Binder variants for a DsrE/DsrF-like family protein

The target is a DsrE/DsrF-like family protein from Micrococcaceae: MTWRLLLHLAGPGTEPFPDVATALQVARNAHERMSDTIVEVIVQGPSVSQLAADGKHAPDIAALHGIPGICITACANSLHAAGLAPDALVEGVAVVPAAIAHLAQRQHDGAAYVRL

The starting design is a 66-residue minibinder: NDPRMRYWIYVKYKDGRPEAVGVLSKLKDSSIRDLEDEYGVEIVAFLKDEEAARIIAEIIDDAAVR

The predicted pose of the binder on its target:
């Protein structure tokens, strides 16, 4: 049975806090070690700016979308606060209205939650 | 094999940086705040599956502490 692992990146994305690169590394490794798992990275807060198509993480994000069972979701409220339109994000990044509501629904549906 | 057992992933910080990541085996009705205070850590996950918890903790440790 397939189950979902939520990796929640909600911090500022600056040292010493984890950033998008850390979240992608964890997602990749989790997917490799737990083959029956859908890994969803949920990005909220200032770190949403690191999902920009013109940012330094864009190649790594794009590579991740080539891997079935790994997906990235951005919080629309956080994007708005950062002044970023959804179409400024790397192609394939999903957007939900509010990360907290999305996380709650996923956990209600049986997902495991990890805060990065 | 107690169905009340849960596996808590913790992070221990030193000078605001992750120093160690590990797993605690405790009852599901344990207080997160009491665990954090007792062990001086931050709890970041709560899982039913011990093997999954230990794999995830190892992955986080490699990414955050290395």
């Amino acid at each position: 049975m397939t189950w979902r692992l939520l990796l929640h990146l909600a911090g500022p994305g600056t040292e010493p806090f984890p950033d998008v690169a850390t979240a992608l590394q964890v997602a990749r490794n989790a997917h490799e070690r737990m083959s029956d798992t859908i890994v969803e990275v949920i990005v909220q807060g200032p770190s949403v700016s690191q999902l920009a198509a013109d940012g330094k993480h864009a190649p790594d994000i794009a590579a991740l979308h080539g891997i079935p069972g790994i997906c990235i979701t951005a919080c629309a409220n956080s994007l708005h606060a950062a002044g970023l339109a959804p179409d400024a994000l790397v192609e394939g990044v999903a957007v939900v209205p509010a990360a907290i509501a999305h996380l709650a629904q996923r956990q209600h549906d049986g997902a495991a939650y990890v805060r990065l | 094999n107690d169905p009340r057992m849960r596996y808590w992933i913790y992070v221990k910080y030193k000078d605001g940086r992750p120093e160690a990541v590990g797993v605690l085996s405790k009852l599901k009705d344990s207080s997160i705040r009491d665990l954090e205070d007792e062990y001086g850590v931050e709890i970041v996950a709560f899982l039913k599956d011990e093997e999954a918890a230990r794999i995830i903790a190892e992955i986080i440790d490699d990414a955050a502490v290395r």

All structures and binding effects described here are predicted by computation, and none is measured in a laboratory.

With the starting design as the reference, what does D29S+E58N do?

Prediction: The pair is predicted to impair binding severely. The binder's loop residue D29 has no steady target contact, whereas E58, in helix 2, forms a salt bridge with target R33. The variant cannot be placed reliably on the target. Losing that charge pair is a plausible cause, though neither edit is tested alone.

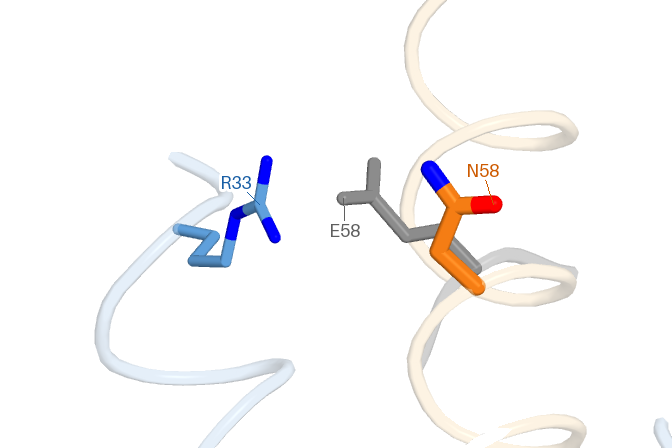
E58N beside target R33, with the old side chain in gray, the new in orange and the target in blue. Dashes in these pictures mark polar contacts in a single prediction; the text counts only contacts that most of the models share.

How does E58V+I60A, in helix 2, compare?

Prediction: This variant is predicted to bind far worse, with no dependable bound arrangement. Valine cannot keep the salt bridge to target R33, and alanine shortens a side chain that only grazes target V114. Either loss could matter.

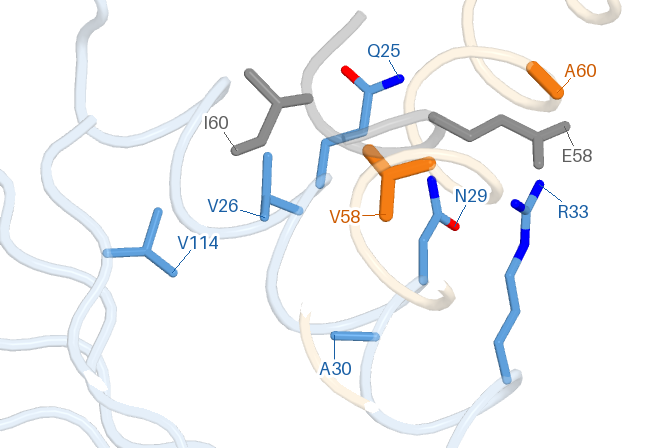
E58V+I60A laid onto the reference pose, near target V26, N29, R33 and V114.

What happens with I43E in strand 3?

Prediction: I43E is predicted to destabilize the complex greatly. The isoleucine makes only marginal contact with target R115, and the variant's placement is uncertain, so contacts explain little. Replacing a hydrophobic strand residue with a charge may disturb the binder's own fold.

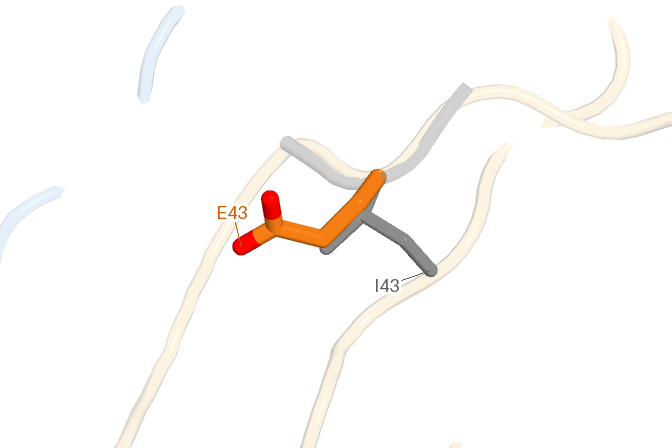
I43E, with no target residue close enough to draw.

What follows from G22A+L27P in strand 2?

Prediction: The edits are predicted to impair binding, and the starting design remains the reference. Neither original residue contacts the target steadily, and the variant has no clear binding mode. Proline lacks the amide hydrogen used in strand pairing and may distort the sheet, but its effect cannot be separated from that of G22A.

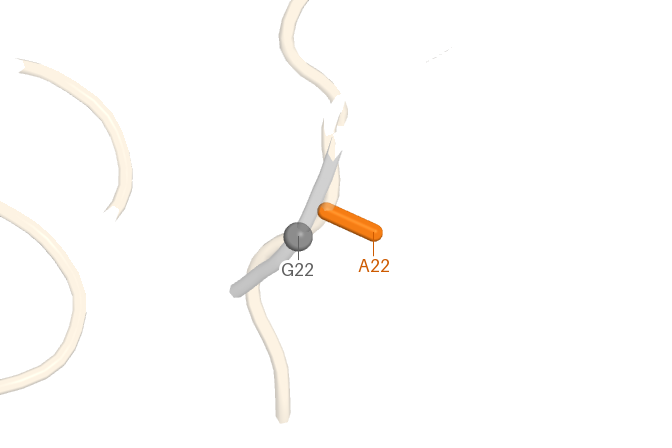
G22A, with no target residue within drawing range.

How does the complex respond to A52R in helix 2?

Prediction: A52R is predicted to improve binding and becomes the reference. Alanine rests against target W3, while arginine reaches both W3 and M34. Binder L47 also gains contact with W3. The long arginine side chain probably helps by covering more of this nonpolar patch.

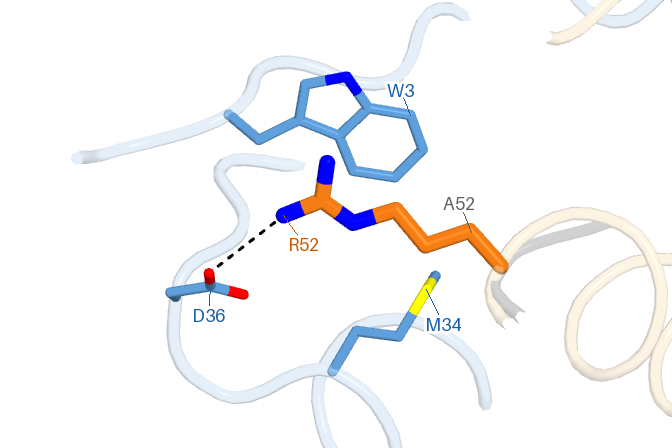
A52R with target W3, M34 and D36.

What does I55F+D61R do in the same helix?

Prediction: It is predicted to destabilize the complex severely. Binder I55 lies against target R33 and M34, while D61 has no steady partner on the target. The variant's contacts cannot be assigned with confidence. An aromatic ring may fit poorly at 55, although the charge reversal at 61 could contribute.

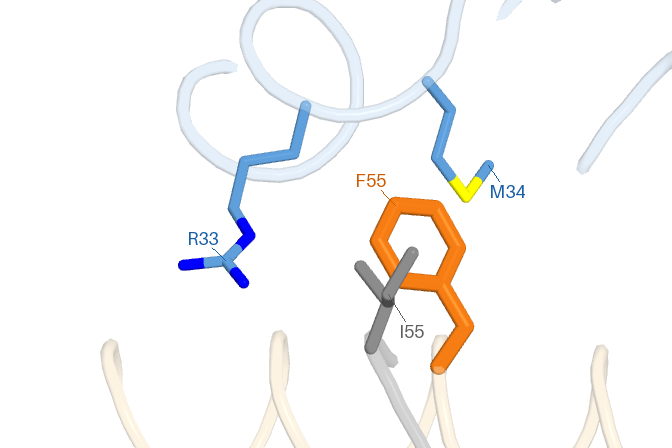
I55F beside target R33 and M34.

What about I60L+D61H?

Prediction: This pair is predicted to bind better, and both edits enter the reference. Where binder I60 only brushes target V114, leucine packs against V26 and V114. H61, like the aspartate before it, makes no steady target contact. Leucine's different branching seems to suit these valines, but the gain cannot be assigned to one edit.

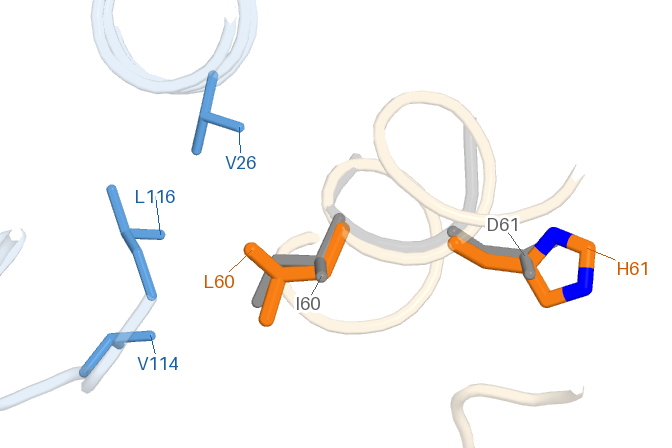
I60L+D61H with target V26, V114 and L116.

What is the effect of A45I in strand 3?

Prediction: A45I is predicted to impair binding sharply. The alanine methyl group sits against target V114, and with isoleucine no reliable complex emerges. A larger side chain may hold the binder's strand too far from the target's.

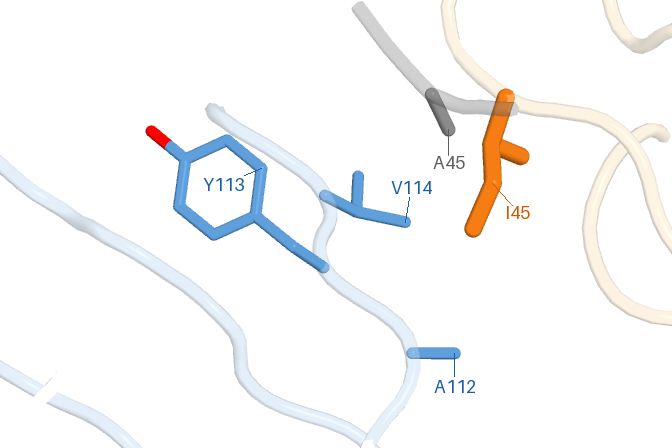
A45I facing target A112, Y113 and V114.

How does A64Y, late in helix 2, fare?

Prediction: A64Y is predicted to stabilize the complex and is carried forward. Alanine has no steady target contact, but tyrosine reaches target P18, T22 and L116. Meanwhile, target R115 loses its packing with binder E42 and a backbone hydrogen bond from binder I43. The surface covered by the ring apparently outweighs those losses.

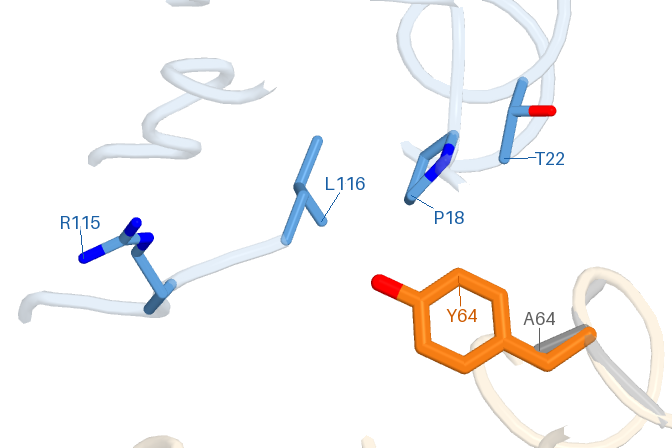
A64Y among target P18, T22, R115 and L116.

What comes of I55L+I56K in helix 2?

Prediction: The variant is predicted to bind far worse. In the reference, I55 contacts target R33 and M34, and I56 contacts target L5 and M34. The new arrangement is uncertain. Burying lysine's charge in this hydrophobic patch is a likely cost, though the altered shape at 55 may add to it.

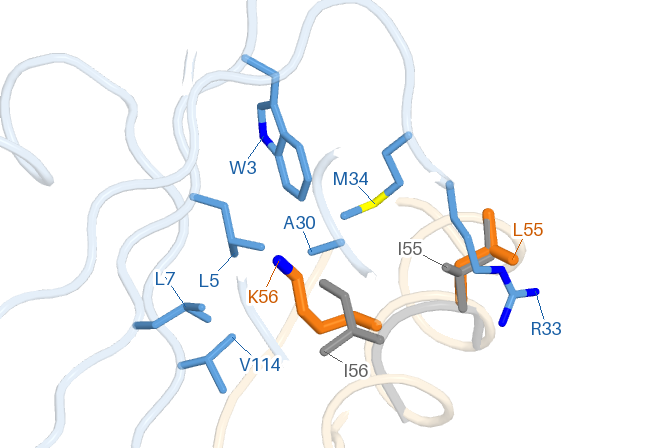
I55L+I56K laid onto the reference pose, near target W3, L5, R33 and M34.

How does R17L+I55F, spanning strand 2 and helix 2, compare?

Prediction: Together these edits are predicted to impair binding greatly. Binder L17 keeps arginine's contact with target P16 but loses the salt bridge to E15. F55 touches target R33 and M34, as isoleucine does. The missing charge pair is the visible loss, yet I55F also appears in an earlier unfavorable pair and may share responsibility.

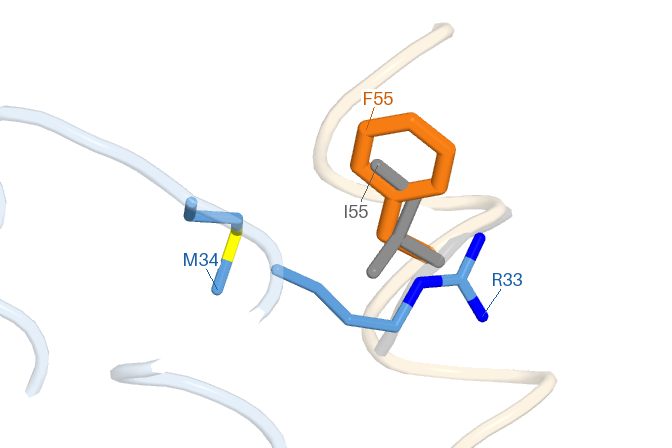
I55F against target R33 and M34.

What does V44F+R52H change in strand 3 and helix 2?

Prediction: The pair is predicted to destabilize the complex. Binder F44 keeps the backbone hydrogen bond and packing with target R115 and adds L116, while H52 still touches target W3 and M34. Binder I56 gains target V114, but R17 loses its packing with target P16, and L47 with W3. The binder may shift enough that the new contacts fail to repay the lost ones.

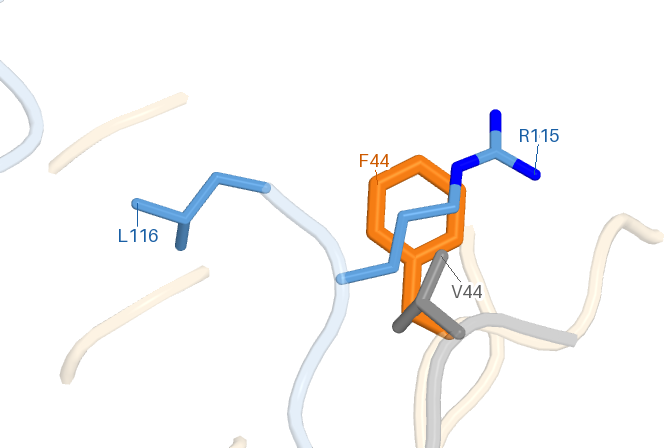
V44F beside target R115 and L116.

What happens with A45Y in strand 3?

Prediction: A45Y is predicted to bind far worse. Tyrosine lies against target A112 and Y113 instead of V114, and binder V44 loses both its backbone hydrogen bond and its packing with target R115. Together with A45I, this suggests that the strands pair well only with a small side chain at 45.

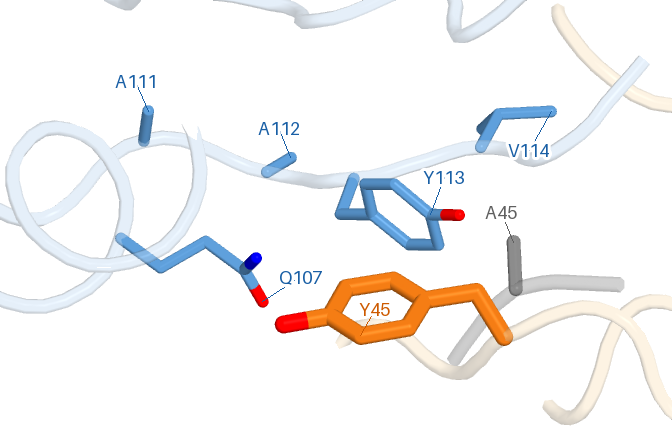
A45Y with target Q107, A111, A112, Y113 and V114.

How does I59R affect helix 2's fit?

Prediction: I59R is predicted to destabilize the complex severely, leaving the binder's placement unresolved. Isoleucine nestles among V26, N29, A30 and R33 on a target helix. Arginine probably fits this site poorly, and it would bring a positive charge close to R33.

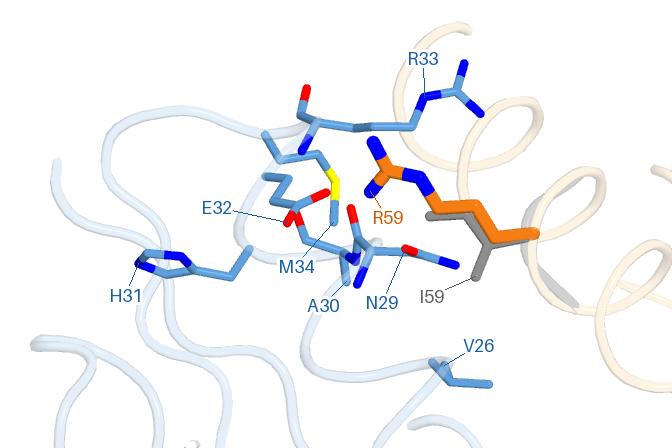
I59R laid onto the reference pose, near target V26, N29, A30 and R33.

What is the result of W8F+F46V, in strands 1 and 3?

Prediction: These edits are predicted to improve binding, and both join the reference. Binder position 8 has no steady target contact before or after, and position 46 only skims target Y113 with either side chain. The contacts do not explain the gain.

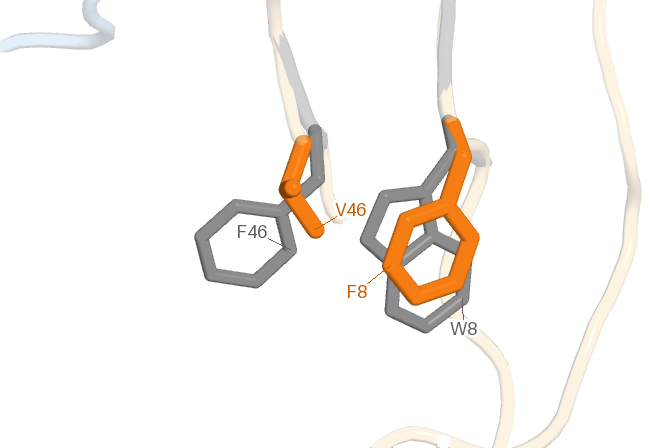
W8F+F46V, with no target residue near enough to show.

What does L47F do in strand 3?

Prediction: L47F is predicted to leave binding about the same, so the reference keeps leucine. Phenylalanine trades contact with target W3 for contact with A112 and V114. One nonpolar contact seems to compensate for another.

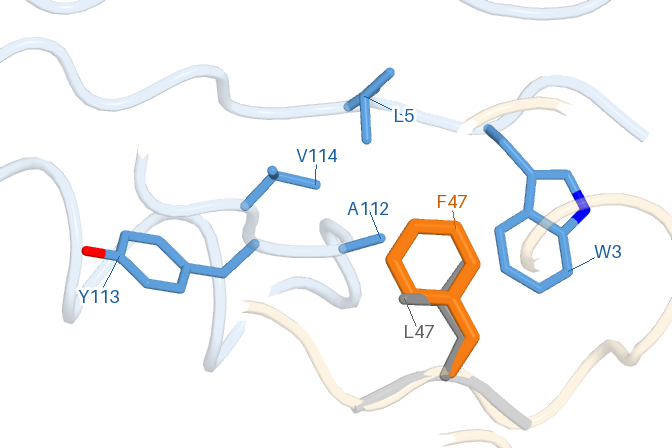
L47F with target W3, L5, A112, Y113 and V114.

How does I56V in helix 2 compare?

Prediction: The variant is predicted to bind about as well as the reference, which keeps isoleucine. Valine retains contact with target M34 but no longer reaches L5. The site appears to tolerate a slightly smaller hydrophobic side chain.

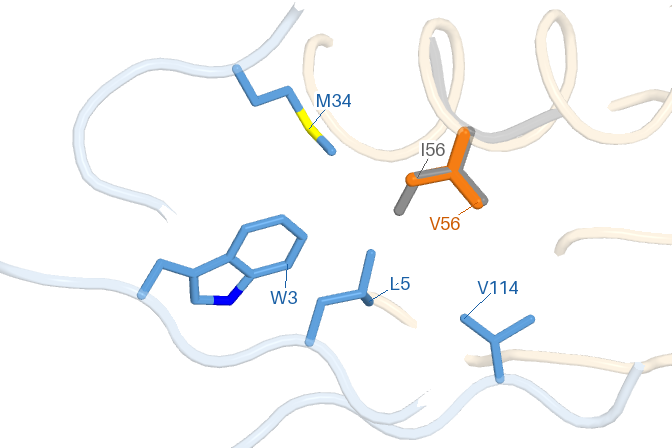
I56V with target W3, L5, M34 and V114.

The best design carries W8F+F46V+A52R+I60L+D61H+A64Y and is predicted to bind far better than the start, with a confidently modelled interface: NDPRMRYFIYVKYKDGRPEAVGVLSKLKDSSIRDLEDEYGVEIVAVLKDEERARIIAEILHDAYVR

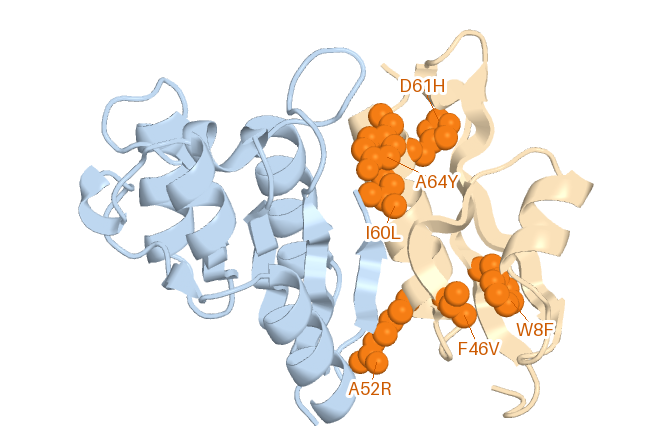
The final complex, with the target in pale blue, the binder in pale orange and side chains that differ from the start as orange spheres.

What does this target want from a binder?

The predictions favor a closely paired strand beside a largely hydrophobic helix face. On the strand, binder V44 hydrogen-bonds to the backbone of target R115, a small A45 fits against V114, and position 47 accepts leucine or phenylalanine. On the helix, aliphatic residues at 55, 56, 59 and 60 cover target L5, V26, A30 and M34. Longer side chains extend this face, with R52 against target W3 and M34, and Y64 against P18, T22 and L116.

The predictions also favor keeping the salt bridges from binder R17 to target E15 and from binder E58 to target R33, although both are changed only alongside other edits. They disfavor bulk at 45, glutamate at 43 and arginine at 59. Less certainly, since these come only in pairs, they also disfavor lysine at 56, phenylalanine at 55 and proline at 27.